# Substitutions in a minibinder against a Bacillota phosphoesterase

The target is a phosphoesterase from Bacillota, possibly one domain of a larger protein.

Target sequence: MNTVTIGVLSDTHIPSRGKAIPDIVLEAFRGVDMIIHAGDLIKDYVIYELEEIAEVYAVAGNNDDFIMQSKLGMKKILDVSGVKIGITHGHIGYGGNALKNSINLFKDDSVNCVVFGHSHAPYNEEIEGVLFFNPGSPTDKRWQPYYSYGILKIEDKRVSGQIIYF

Starting binder, 87 residues: QLGEYFGKLDAEGQALFLKMMATWASFKKTGEAEEFKDALNAFAAYVLASDYSGEVKEYFRQYMLAILEDFFPLNDEYRKARKRAQQ

Predicted starting complex, target first:
């Protein structure tokens, strides 16, 4: 079974929206192969908590400080078993919303999936052969009825996503 | 060129820059980074939020990145790649 399972979260806004990542998320991520954080952490100990579970790939968001932005960067492309996954927070550009910004940022890249955040609104749809995936926020749901996180799975060079509400 | 660009900062920008430089000097002596990190982030936030020209903002952005690159890796992937190439 060559399934890669990826825990995905974004917009944790710790400590202002909670002191730590909710236990339900940490337990859900036990046994994943890697974790993606799409920005607005805010403190670096969020990365350290997640790293106790699996290797973490993160980008900075618009609310992350200058040192964090410099350490993480704001755009990444991962190759996971032949699947190219772009990562952005969704705040870069003039597209007017996080989805449009994310589409535009990767339009000239050959990616299969783009993980983004910023809007705190879950999104899990394919556009022109590319999966756009926003896990929402596990700590700051804004106008959403539930908190959320995401799971991505890669099987046979295909990527699929699931939003988990709580 | 620092003197020229420093002179283009307003009084608060100048004070924050000097605080960053003082705490950087202290960090280099003691190894304690928290005051320096706080001071650098404060200067960066002020410059970005202020009405300075793009040229002034870019100058100080590059100045801060140069400081961080010498003492703190700017990106873990970049730092790891540099170490492998040097070893």
């Amino acid at each position: 079974m060559n399934t890669v399972t990826i825990g995905v979260l974004s917009d944790t806004h710790i400590p202002s929206r909670g002191k730590a990542i909710p236990d339900i998320v940490l337990e859900a991520f036990r046994g994943v192969d890697m974790i993606i954080h799409a920005g607005d952490l805010i403190k670096d100990y969020v990365i350290y908590e997640l790293e106790e579970i699996a290797e973490v790939y993160a980008v900075a968001g618009n609310n992350d400080d200058f040192i964090m932005q410099s350490k993480l960067g704001m755009k990444k492309i991962l190759d996971v078993s032949g699947v190219k996954i772009g990562i952005t927070h969704g705040h870069i550009g003039y597209g007017g919303n996080a989805l449009k910004n994310s589409i535009n940022l990767f339009k000239d890249d050959s990616v299969n999936c783009v993980v983004f955040g910023h809007s705190h609104a879950p999104y899990n749809e394919e556009i022109e052969g590319v999966l756009f995936f926003n896990p929402g926020s596990p700590t700051d749901k804004r106008w959403q009825p539930y908190y959320s996180y995401g799971i991505l799975k890669i099987e046979d060079k295909r990527v699929s996503g699931q939003i988990i509400y709580f | 060129q620092l003197g020229e660009y420093f002179g283009k900062l307003d009084a608060e920008g100048q004070a924050l820059f000097l605080k960053m430089m003082a705490t950087w000097a202290s960090f280099k002596k003691t190894g304690e980074a928290e005051e320096f990190k706080d001071a650098l982030n404060a200067f960066a936030a002020y410059v970005l939020a202020s009405d300075y020209s793009g040229e002034v903002k870019e100058y100080f952005r590059q100045y801060m990145l140069a400081i961080l690159e010498d003492f703190f890796p700017l990106n873990d992937e970049y730092r790891k790649a540099r170490k492998r190439a040097q070893q």

The site centres on the target's hydrophobic helical residues F66 and I67, beside D65 in a loop. Helices 3 and 4 of the starting binder meet this patch: K37 touches I67; A44, R61, M64 and L65 touch F66; and L40 and L68 touch both. Binder N41 hydrogen-bonds to target D65 and to the backbone of F66 and I67.

Every structure and outcome here is a computational prediction, and none comes from an assay. Each variant is made from, and compared with, the running best, which at first is the starting binder.

## N41Y and L68Y

Problem: Should N41Y with L68Y be avoided?

Solution: Yes, predicted binding drops sharply. The model finds no reliable placement for the variant. Both binder residues originally lie against the target's hydrophobic patch, and tyrosine may be too bulky at either position, but the pair does not separate their effects. Neither is kept.

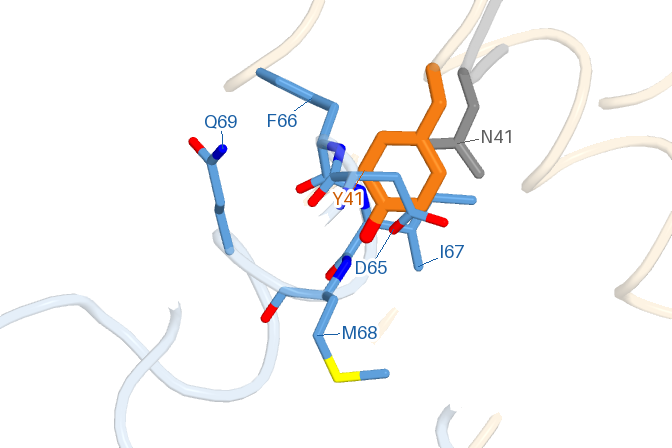
N41Y overlaid on the earlier pose near target D65, F66 and I67, with the old side chain gray, the new one orange and target residues blue. Each close-up shows one of several predicted models, with close polar atoms joined by dashes; only those that persist from model to model count as bonds in the text.

## Y78F

Problem: Does the Y78F variant lose or gain affinity relative to the running best?

Solution: Neither, by prediction. Binder Y78, in helix 4, has no lasting contact with the target. Without the hydroxyl, the ring rests against target Q69 and S70, but these polar neighbours probably offer phenylalanine little hydrophobic burial. Y78 stays.

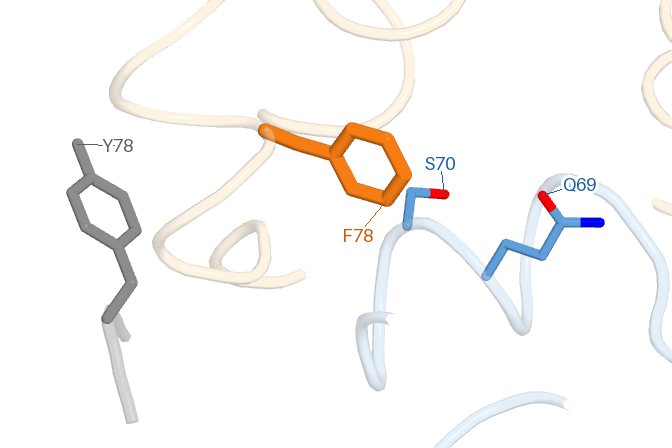
Y78F beside target Q69 and S70, with the old binder overlaid on the new pose.

## N41I and N75T

Problem: Is the variant with N41I and N75T a weaker or stronger partner for the target?

Solution: Much weaker, the prediction suggests. No dependable complex emerges. Isoleucine cannot make binder N41's side-chain hydrogen bonds, and threonine may not reproduce the one from binder N75, in helix 4, to the backbone of target L72. Either could matter, and both substitutions are dropped.

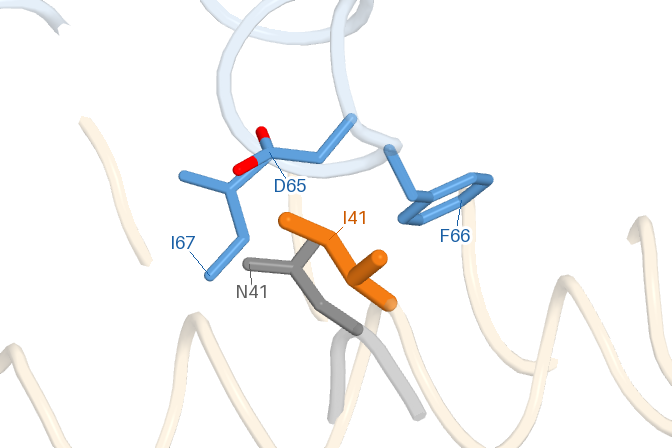
N41I overlaid on the earlier pose near target D65, F66 and I67.

## L68F and D76Y

Problem: Does L68F with D76Y weaken binding?

Solution: Yes, greatly, in the model. The binder's position becomes uncertain. Its L68 fits against target F66 and I67, whereas its D76 makes no steady contact. A rigid ring crowding position 68 is thus the likelier cause, though D76Y is not cleared. The running best is unchanged.

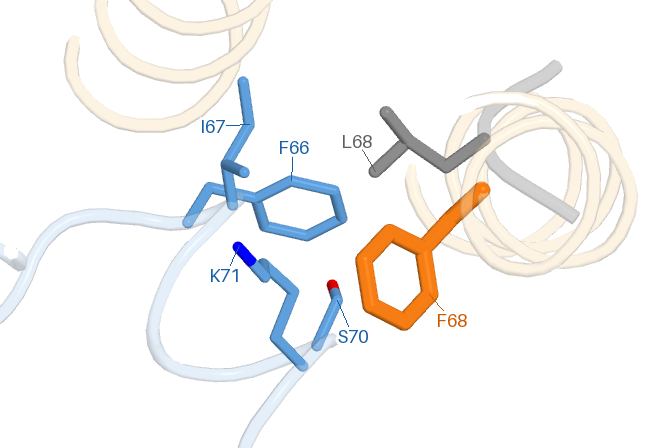
L68F overlaid on the earlier pose near target F66, I67, S70 and K71.

## L68A and L74F

Problem: What does L68A with L74F do to the binder's affinity for the target?

Solution: It lowers predicted affinity steeply. No convincing pose remains. Alanine would leave a gap where binder L68 covers target F66 and I67, while phenylalanine adds bulk where binder L74 only grazes target S70. Lost packing is a plausible cause, but it is not isolated. Both leucines stay.

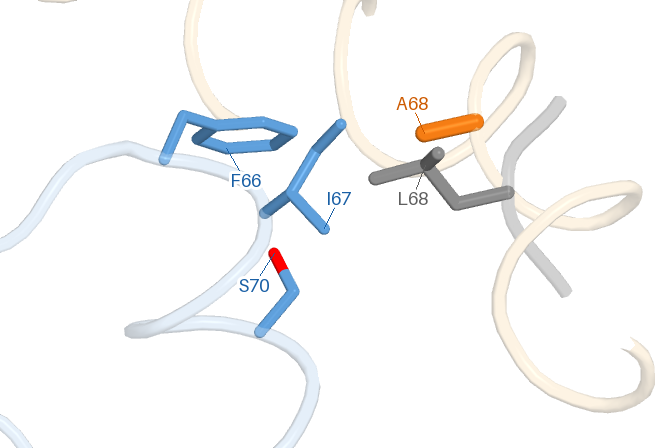
L68A near target F66, I67 and S70.

## A44G

Problem: What is your best estimate of whether A44G strengthens, weakens or preserves binding?

Solution: It weakens binding severely, by this computed estimate. The methyl group of binder A44 touches target F66, and without it the model cannot settle on a complex. Glycine both removes that contact and tends to destabilize helices, so helix 3 itself may suffer. Alanine is retained.

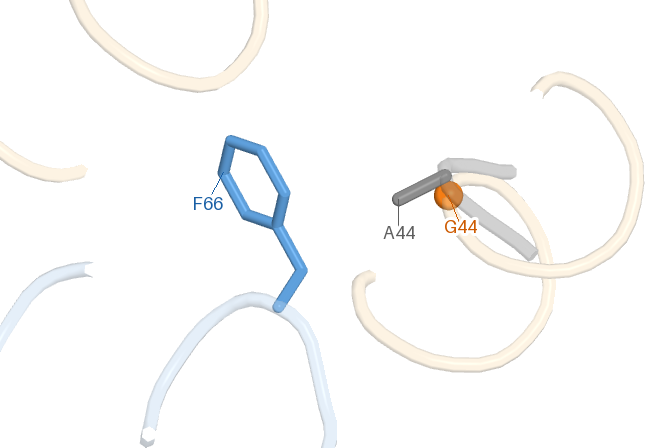
A44G next to target F66.

## N41I

Problem: Should N41I on its own be avoided?

Solution: Yes, modelled binding falls a long way. The pose is again unreliable, so this substitution is enough to account for the earlier result with N75T. Isoleucine branches close to the backbone and may fit poorly where binder N41 nestles against target D65 and I67. It is discarded.

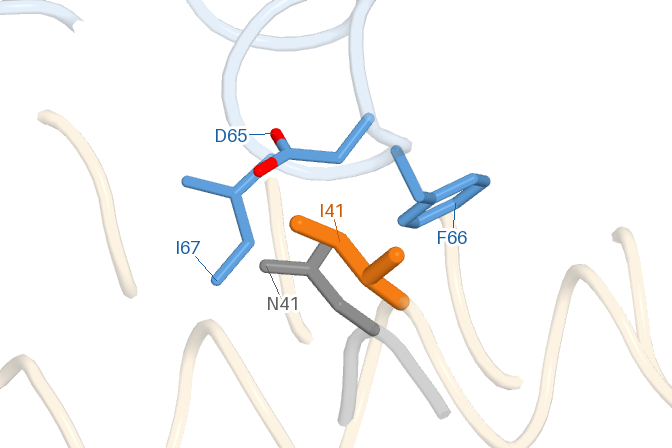
N41I overlaid on the earlier pose beside target D65, F66 and I67.

## S26A

Problem: Does the S26A variant lose or gain affinity relative to the running best?

Solution: It gains predicted affinity. Binder position 26, in helix 2, has no steady target contact before or after, yet the pose shifts. Binder F72 now meets target S70, and binder R79 lies against target Y48 and forms a salt bridge with target E51. Alanine favors helices and may act indirectly by steadying the binder's fold. This variant becomes the running best.

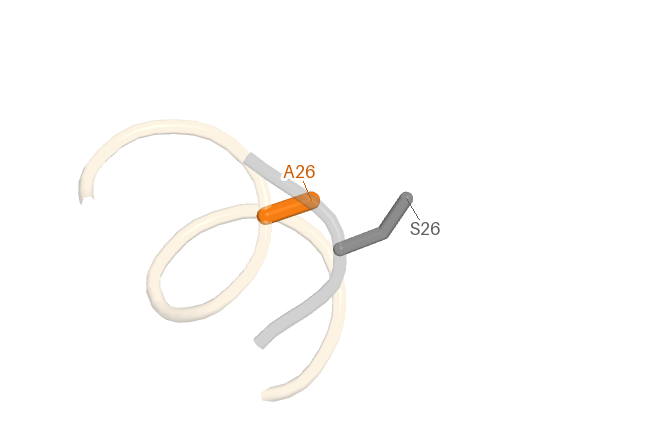
S26A with the old binder overlaid on the new pose, and no target residue near enough to draw.

## N41Y

Problem: Is the N41Y variant a weaker or stronger partner for the target?

Solution: Far weaker, it appears from the model. Even with L68 intact and S26A in place, no trustworthy pose is found. Tyrosine can hydrogen-bond, but its hydroxyl sits at the end of a large ring that probably cannot fit against target D65 and I67. The binder keeps N41.

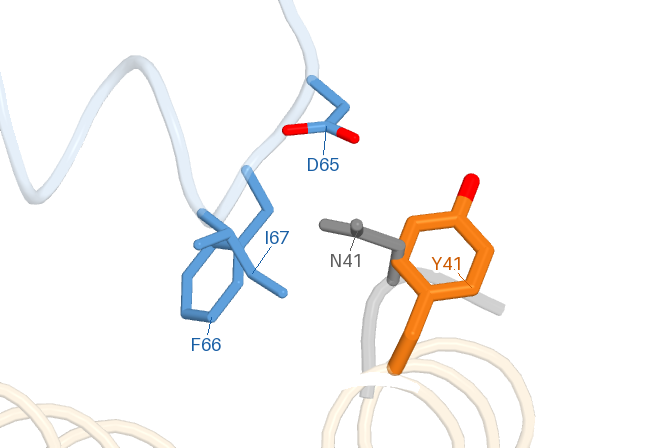
N41Y near target D65, F66 and I67.

## N41A

Problem: Does N41A weaken binding?

Solution: No, predicted binding looks about the same. Binder A41 still touches target D65, but the hydrogen bonds and the contact with target I67 vanish, as does the salt bridge from binder R79 to target E51. Those hydrogen bonds therefore seem dispensable, which points to size or shape as the trouble with isoleucine and tyrosine. With no gain, N41 stays.

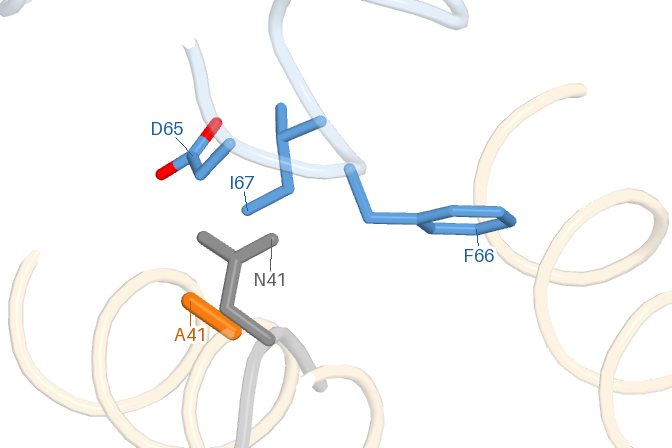
N41A near target D65, F66 and I67.

## N41F

Problem: What does N41F do to the binder's affinity for the target?

Solution: It lowers computed affinity drastically. The model cannot place the binder with confidence. Phenylalanine fares like tyrosine, so the ring is the likely obstacle: binder position 41 seems to have little room, despite its hydrophobic neighbours on the target. The substitution is set aside.

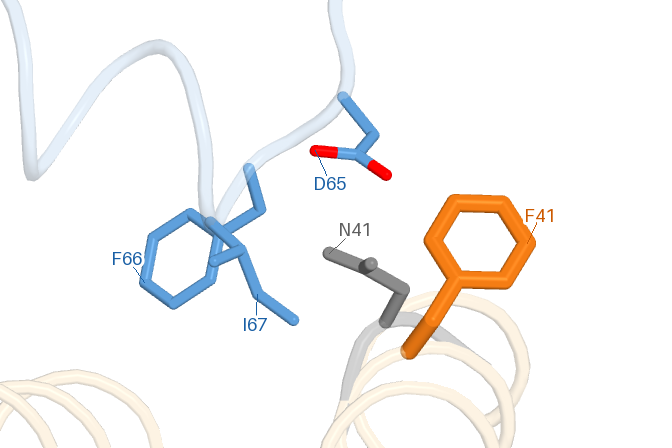
N41F near target D65, F66 and I67.

## K37R and A44F

Problem: Would you estimate that K37R with A44F strengthens, weakens or preserves binding?

Solution: It weakens binding markedly, by this prediction. No credible complex forms. In the running best, binder K37 touches target I67 and forms a salt bridge with target D44. Arginine keeps that charge, whereas a ring replacing binder A44 could collide with target F66. A44F is the stronger suspect, though untested alone. Neither is carried forward.

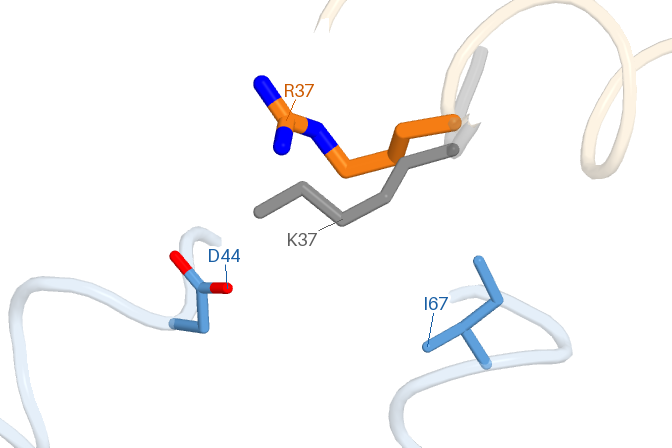
K37R overlaid on the earlier pose near target D44 and I67.

## K37T and M64S

Problem: Should K37T with M64S be avoided?

Solution: Not necessarily; the pair is predicted to be neutral. Binder T37 still touches target I67, and binder S64 still touches target F66. The salt bridges from binder position 37 to target D44 and from binder R79 to target E51 both disappear, suggesting that neither is essential. The running best stands.

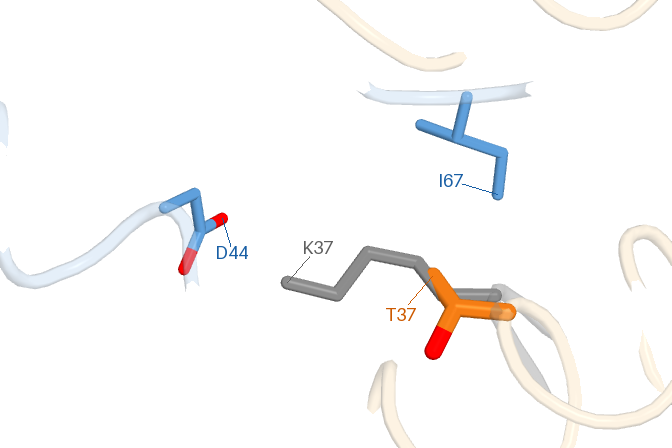
K37T near target D44 and I67.

## A44E and F71Y

Problem: Does the variant with A44E and F71Y lose or gain affinity relative to the running best?

Solution: It gains affinity in the model. Binder E44 touches target F66 as alanine did, perhaps through the nonpolar stem of its flexible side chain. Binder position 71, in helix 4, makes no steady target contact with either ring, and binder R79 loses its salt bridge to target E51. The contacts do not explain the gain, and neither substitution can claim it alone. Both enter the running best.

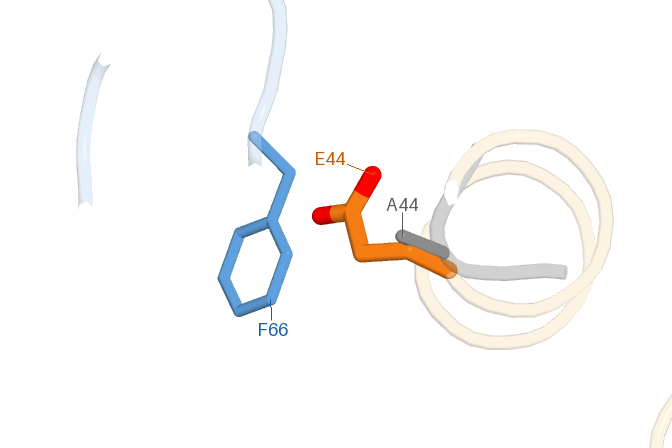
A44E next to target F66.

## N75D

Problem: Is the N75D variant a weaker or stronger partner for the target?

Solution: Apparently neither, as modelled. By now binder N75 only brushes target Y48. Aspartate brings a negative charge close to target D44, which would ordinarily repel it, but water may screen the two charges. This variant is not adopted.

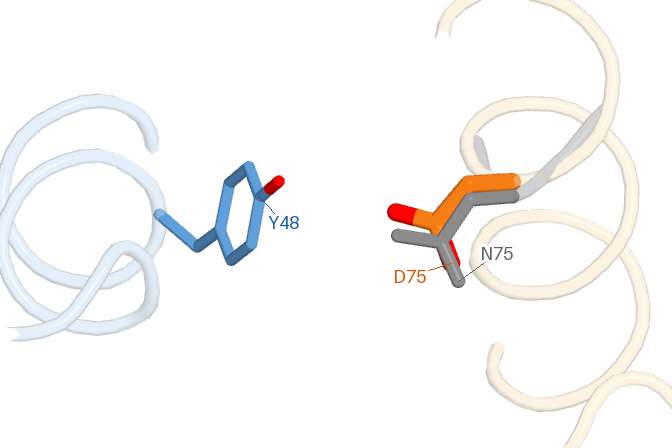
N75D near target Y48.

## L68F and F72Y

Problem: Does L68F with F72Y weaken binding?

Solution: Yes, predicted binding is far weaker. The pose is no longer well defined. Binder L68 covers target F66 and I67, and binder F72 lies against target I67, S70 and K71, so both substitutions add bulk within the interface. L68F is shared with an earlier large loss, which casts suspicion on it without clearing F72Y. Neither is kept.

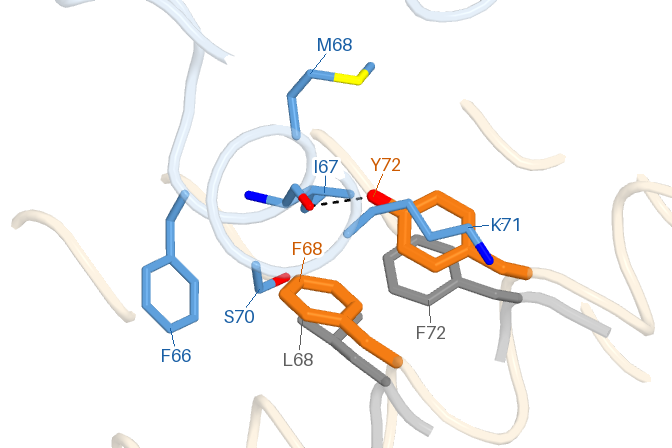
L68F and F72Y near target F66, I67, S70 and K71.

## E44A and N75D

Problem: What does E44A with N75D do to the binder's affinity for the target?

Solution: It raises predicted affinity. The restored binder A44 touches target F66, and binder D75 again sits near the like charge of target D44. Since N75D alone is neutral on the same running best, the gain points to E44A, by itself or in combination. A methyl group plausibly suits F66 better than a charged side chain, which also hints that F71Y drives the earlier gain. This variant becomes the running best.

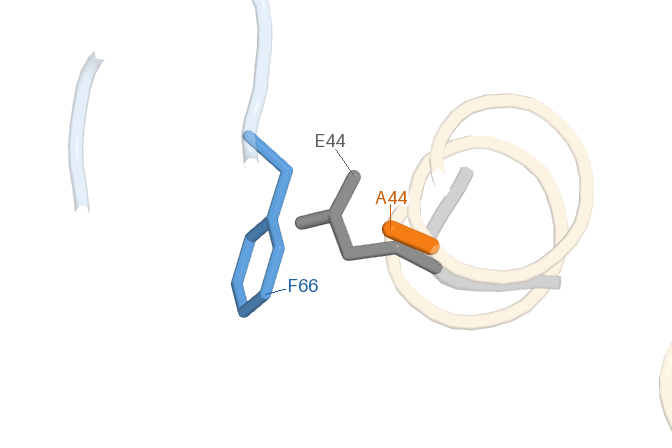
E44A next to target F66.

## D70E

Problem: What is your best estimate of whether D70E strengthens, weakens or preserves binding?

Solution: It preserves binding, by this computed estimate. Binder position 70, in helix 4, stays out of regular contact with the target, and glutamate keeps the same charge, so little change is expected. D70 remains.

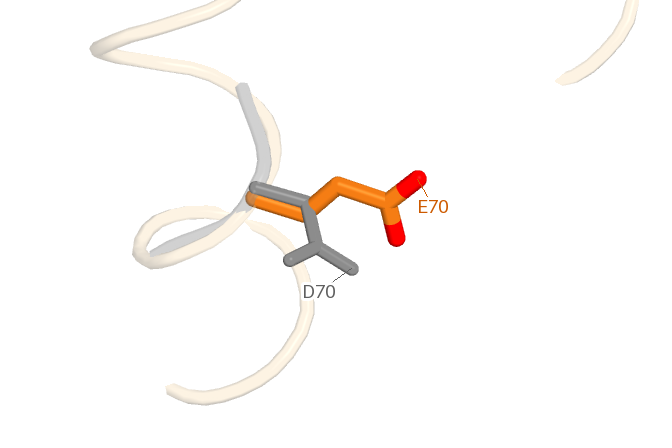
D70E, with no target residue near enough to draw.

## The final design

The overall best carries S26A, F71Y and N75D. It has a confidently modelled interface and is predicted to bind far better than the starting binder.

Final sequence: QLGEYFGKLDAEGQALFLKMMATWAAFKKTGEAEEFKDALNAFAAYVLASDYSGEVKEYFRQYMLAILEDYFPLDDEYRKARKRAQQ

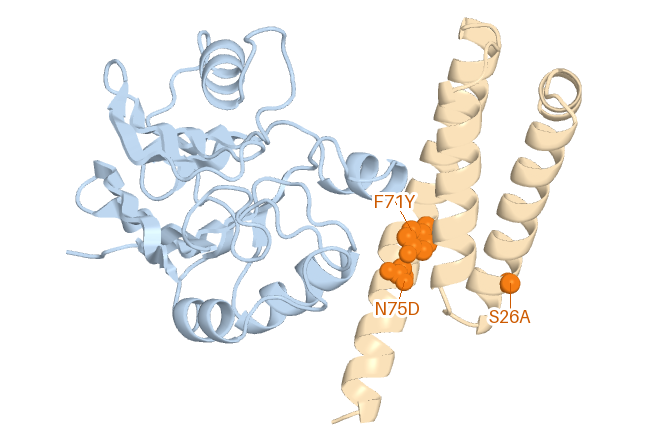
The final complex, with the target pale blue, the binder pale orange and the side chains that differ from the start as orange spheres.

## What this target wants from a binder

The predictions favor close, largely nonpolar packing around target F66 and I67. Binder L40 and L68 cover both, A44, R61, M64 and L65 surround F66, and F72 extends from I67 to target S70 and K71. Leucine is the safest choice at binder position 68, although every replacement tested comes with a second substitution. Position 44 does best with alanine and tolerates glutamate, while position 41 needs something compact, such as asparagine or alanine.

At the rim, binder K37 pairs with target D44, binder K83 pairs with target E52, and binder R79 rests on target Y48. Positive side chains suit this acidic edge, though the salt bridges that variants remove appear expendable and binder D75 is tolerated. Away from the contacts, the predictions favor binder A26 and, less certainly, Y71.

The clearest things to avoid are aromatic rings or isoleucine at binder position 41 and glycine at 44. Aromatic rings at 44 and 68 also look risky, on the evidence of paired substitutions.